Student: The target is the pentraxin domain of the Xenopus laevis pentraxin fusion protein: TNKSFMFPKESDINHVKLLPEKAMSLKAFTLCMKVLLNVPENRETILFSYRTMFYDELNLWIERDGRIGLYMSGDGIIFPRMKFKSEWNHLCLTWESKYGRTEFWLNGRRSATKVYHQKNTVRSGGIVLLGQDQDSYGGDFDKTQSFVGQIKDLKMWNKVLPLRSLKSLFKGREIGNGNIFDWSSLSYSMIGNVAEV

The starting minibinder, 92 residues long, is: QTPLELAARMTLEERRAVAARYSEQSGHPFSDERLDLAARLPPAGFINVVRRMKAYGGDDRDDDDSPAARAIRRDALSDALERQVRKARERQ

Co-folded model of the target and the binder:
């Protein structure tokens, strides 16, 4: 509950594989996590990698210019610049298929809504990793994009949470468990030099 | 048809044209040499480079257009290409 995954240094090996509680066949989602970054400025950094045999099905990263990037099913967008704290950052990403409404939240502040991947789905059959970006199905890691620092409180729902629930979450209040991932019951495997701290 | 399947089907000439267009839109056009390198990448590597070009141009471009910000983006595009070329060579 208070534990985090520690990725101590740049690596093309270190990662955590996550096993979702429900298949990643999604028409909507809310993905939240807390990150403590230990990377220099202007360094590309992976935050969440879900890849099927075809391509990056859901990939969230920090672009080299500091903005947040999202890549789904062979197409990508980038969110307007948002200021990161020097300590822990609490981020959430929401997307729903019907209207393509896509929003990024950082420390309680919401980005402008983007229309993205309207009438599409996230497809099942992929591998979920923390710490590494997947240039192939389950592999082909690049240490220059690897996550360095700590990750905790990862949660994912197969729906867009109501606004008041998201605001409550950012205030540190209990809002219920994620039904795809929840930190309290997470199924995972750590590979390489990753520690629970 | 997925972007990866599309890229795999494109000729070198078609890929070169796409890379030229998006590098120009990013404000950091690639030289002929770099366009050739990008076009010859494996499909996934080509998509990776083009994705970054798109992020720096068009509607998604950052408001900061200072000389320092432009240099960061230029270097990021160059490094992205070099990384993908290195990965392609290492697999051979």

Where do they meet?

Tutor: Binder helix 4 lies across target W61, E63, Y71 and I78, while helix 5 reaches target loops carrying R64, D135, D140 and D142. Every structure and outcome here is computed, and none is measured in an assay.

Student: What do the binder replacements I47L/D79S/A80V do? I47 touches target Y71, D79 pairs with target R64, and A80 has no stable partner.

Tutor: They bring a large predicted gain, and this mutant becomes the parent sequence. S79 hydrogen-bonds to target R64, V80 grazes target E44, and L47 loses contact. The binder shifts, pairing its R51 with target D56, so the new seating may matter more than any single side chain.

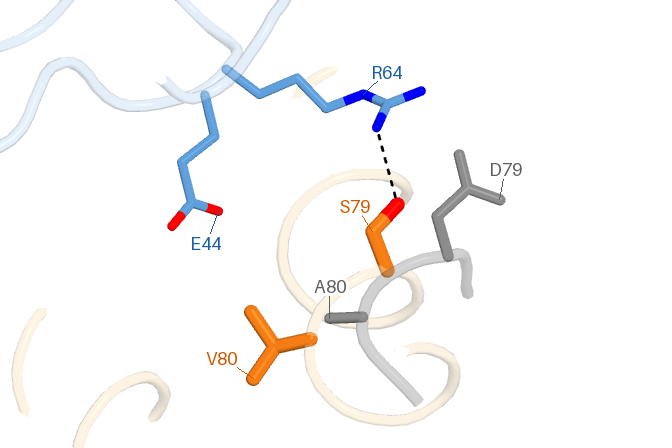
D79S/A80V is shown near target E44 and R64, with old side chains gray, new ones orange and target residues blue. In every panel, a dashed line is a polar contact in that particular model; some don't hold up in repeat predictions, and the text doesn't count them.

Student: And Y56A/V80L? Y56 hydrogen-bonds to target E63 and rests on I78, while V80 grazes target E44.

Tutor: Predicted affinity falls steeply, and no reliable pose emerges. Losing the tyrosine's ring and hydroxyl is a plausible cause, though V80L may contribute.

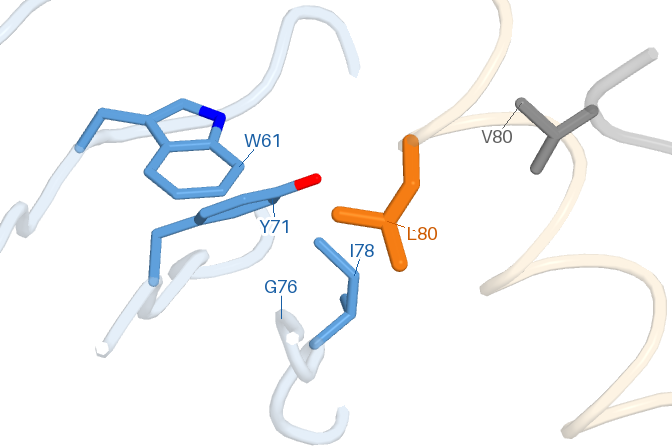
V80L is shown near target W61, Y71 and I78, with the old binder overlaid on the new pose.

Student: What about R52F/I72Y/A76Y? R52 pairs with target E44 and E63, I72 touches target D65, and A76 touches target R64.

Tutor: The calculation strongly disfavors it and cannot place the binder with confidence. Three aromatic rings may crowd the interface, and phenylalanine cannot form salt bridges.

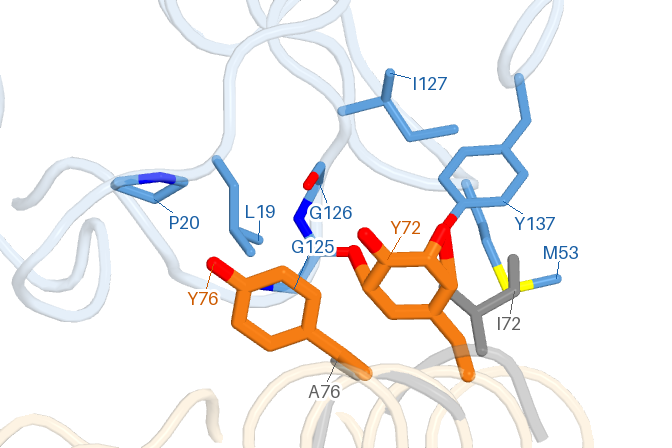
I72Y/A76Y is shown near target L19, M53 and Y137, with the old binder overlaid on the new pose.

Student: How does D60W/R73K fare? D60 forms a salt bridge with target K114, and R73 with target D65.

Tutor: It is predicted to bind far worse. The pose is uncertain, so contacts offer no explanation, though tryptophan is the more drastic chemical change.

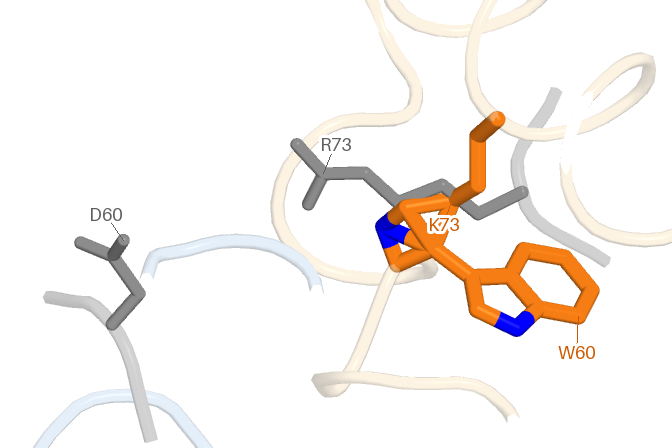
D60W/R73K is shown with the old binder overlaid on the new pose.

Student: In I72Q/E82G, I72 touches target D65 and E82 has no lasting contact. What happens?

Tutor: There is a large predicted loss. Q72 only brushes target N42, D65 and R81. Looser packing could be responsible, as could glycine destabilizing helix 5.

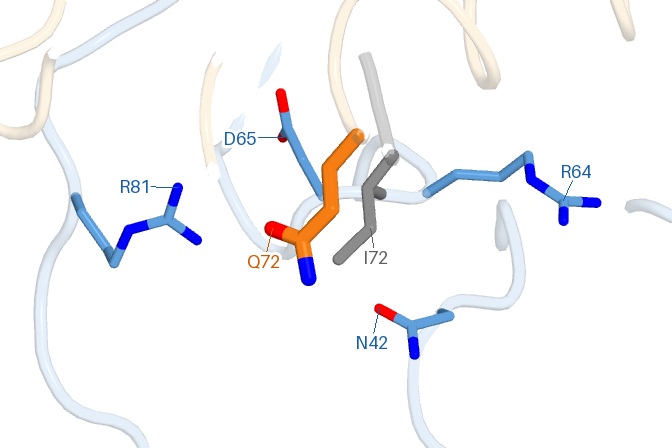
I72Q is shown with target N42, R64, D65 and R81.

Student: And D60I/S79Y, where D60 pairs with target K114 and S79 hydrogen-bonds to target R64?

Tutor: This is predicted to be very damaging. I60 hardly reaches target K114, and Y79 lies against target E44 and R64. Both polar links disappear, but their separate costs are unknown.

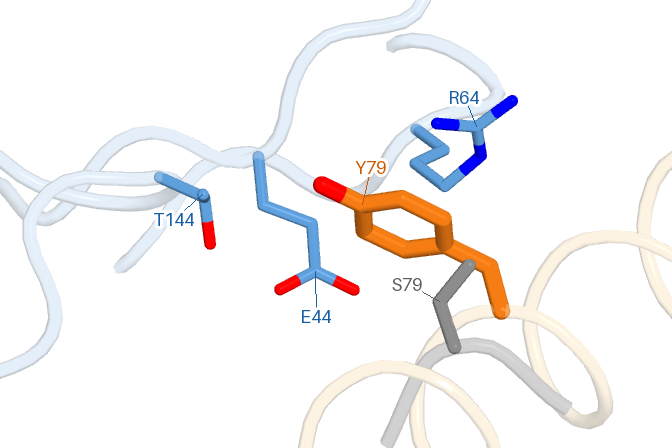
S79Y is shown with target E44, R64 and T144.

Student: What about N48R/R52K? N48 skims target D56, Y71 and D135, while R52 pairs with target E44 and E63 and contacts W61 and Y71.

Tutor: Predicted affinity rises, making this the parent sequence. R48 forms salt bridges with target D56, D133 and D135, despite the target's own R51 nearby. K52 keeps the bridge to target E63 and the hydrogen bond to Y71. A long cation probably suits that acidic cluster, although either replacement could contribute.

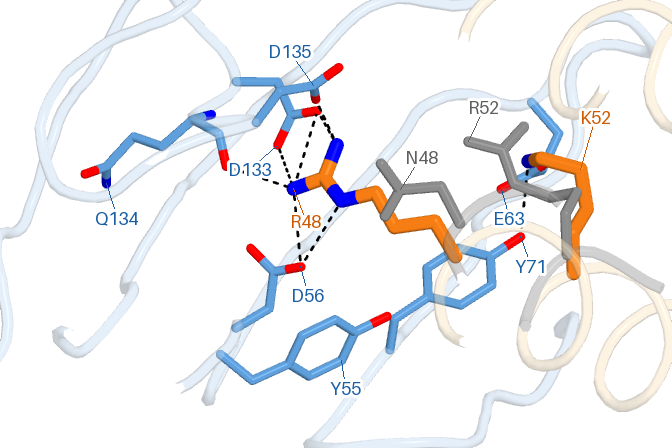
N48R/R52K is shown with target D56, E63, Y71, D133 and D135.

Student: And L47V/D60R? L47 now contacts target Y55, and D60 still pairs with target K114.

Tutor: The mutant is slightly favored by the calculation and becomes the parent sequence. V47 grazes target G74 and R60 has no stable partner, so the contacts hardly explain the gain. The K114 bridge looks dispensable here, which suggests its loss alone does not explain the earlier D60 mutants.

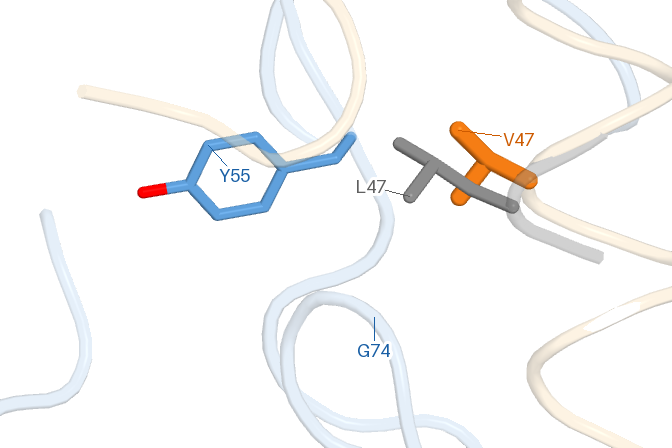
L47V is shown with target Y55 and G74.

Student: What does R51W/P67D do? Binder R51 pairs with target D56 and hydrogen-bonds to N59, while P67 makes no regular contact.

Tutor: It is predicted to bind much worse. W51 lies against target W61, Y71 and G76 without those polar links. Its bulk may fit poorly, or P67D may alter helix 5.

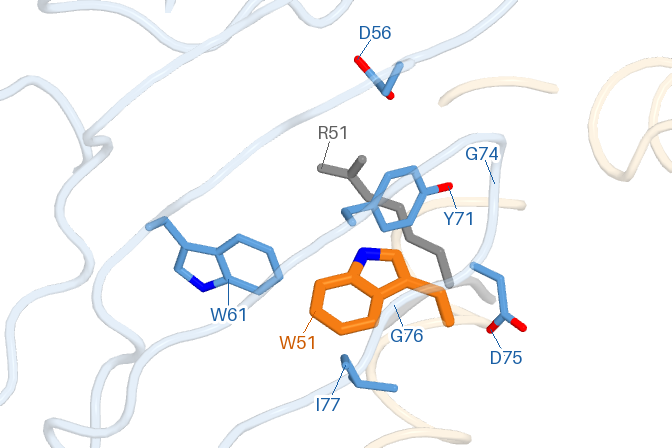
R51W is shown with target D56, W61, Y71 and G76.

Student: How about T2S/F30L/Y56R? T2 touches target Y55, F30 has no persistent target contact, and Y56 meets target E63 and I78.

Tutor: The predicted loss is large, with no dependable pose. Both mutants lacking Y56 fare badly, hinting that the tyrosine matters, but neither isolates it.

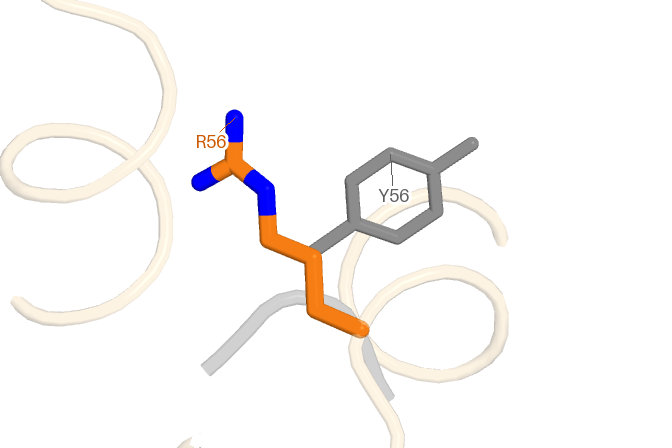
Y56R is shown with the old binder overlaid on the new pose.

Student: And P3V/R48D/I72Q? P3 touches target Y55, S73 and G74, R48 engages the acidic cluster, and I72 meets target N42, R64 and D65.

Tutor: Predicted affinity falls. V3 keeps most of the packing, but D48 loses the salt bridges and Q72 makes only glancing contact. Repulsion from the target's aspartates is plausible, though I72Q also appears in an earlier disfavored mutant.

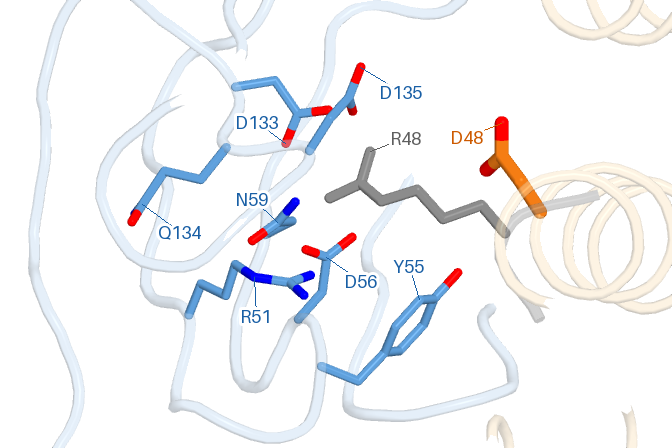
R48D is shown with target Y55, D56, D133 and D135.

Student: In D62Y/R91K, D62 rests on target P80 and R91 pairs with target D140. What follows?

Tutor: It is heavily disfavored by the calculation. The binder shifts, Y62 meets target K114, and K91 scarcely reaches target D140. The bulkier loop residue may drive that movement.

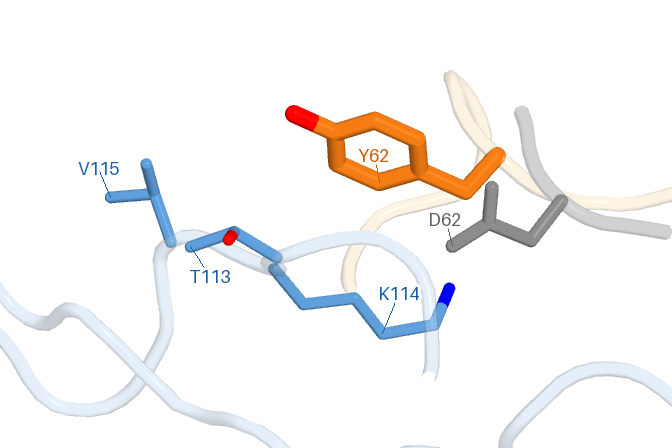
D62Y is shown near target T113, K114 and V115, with the old binder overlaid on the new pose.

Student: What about L4I/R51T/S79W? L4 touches target F54, binder R51 links to target D56 and N59, and S79 to target R64.

Tutor: It is predicted to be tolerated, with little change, so the parent sequence stays. I4 touches target Y55, and W79 leans on target R64. T51 keeps the packing and hydrogen-bonds to target Y55 and the G74 backbone, perhaps offsetting the lost salt bridge. Bulk at binder position 79 therefore seems insufficient to explain D60I/S79Y.

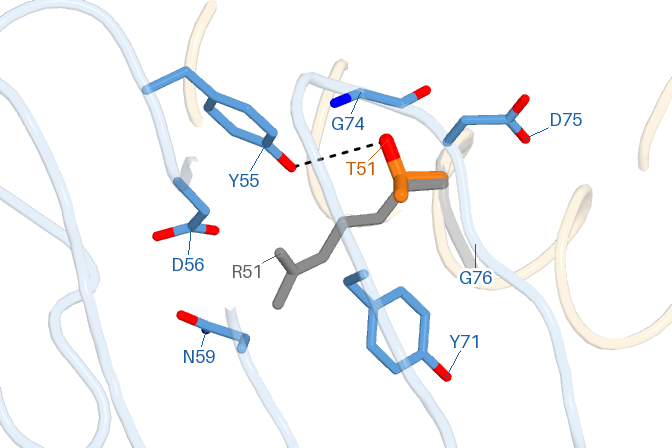
R51T is shown with target Y55, D56, Y71 and G74.

Student: And P3I/R48T/R91K? P3 sits against target Y55, S73 and G74, R48 in the acidic cluster, and R91 beside target D140.

Tutor: Predicted affinity is about level, and the parent sequence is kept. I3 touches target Y55 and G74, T48 hydrogen-bonds to target Y55, and K91 retains its salt bridge. Arginine thus seems optional at 48, and suspicion in D62Y/R91K moves toward the tyrosine.

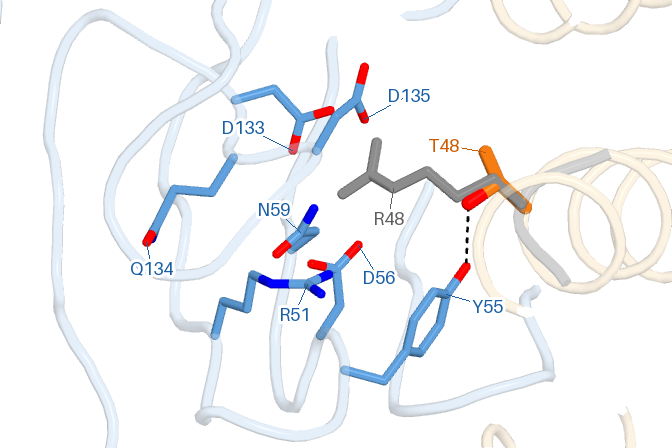
R48T is shown with target Y55, D56, D133 and D135.

Student: Which design comes out best, and what does this target want?

Tutor: It carries I47V/N48R/R52K/D60R/D79S/A80V and is predicted to bind far better than the start: QTPLELAARMTLEERRAVAARYSEQSGHPFSDERLDLAARLPPAGFVRVVRKMKAYGGDRRDDDDSPAARAIRRDALSSVLERQVRKARERQ

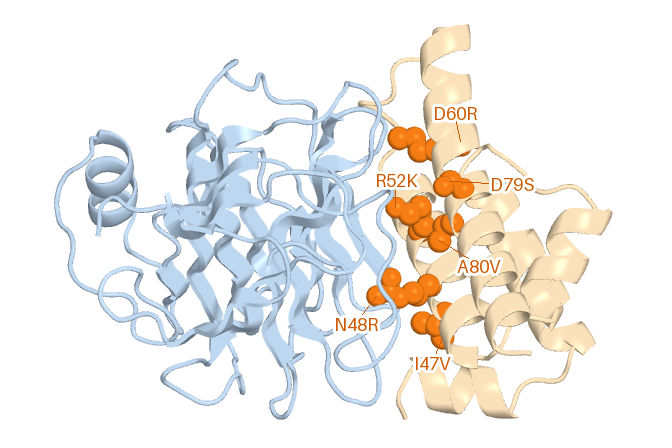
The whole complex is shown with the target pale blue, the binder pale orange and changed side chains as orange spheres.

Tutor: The predictions favor cations facing the target's acids: binder R48 and R51 around target D56, K52 at target E63, and the helix 5 residues R83, R86, K87 and R91 along target E44, D135, D140 and D142. Hydrogen-bonding threonine is tolerated at binder position 48 or 51. They also favor keeping binder Y56 against target E63 and I78, nonpolar I72, and small A76 beside target R64.

They disfavor binders with aspartate at 48, glutamine at 72, or aromatic rings at 51, 52, 60 or 62. Because the replacements always come in groups, each of these preferences remains an inference.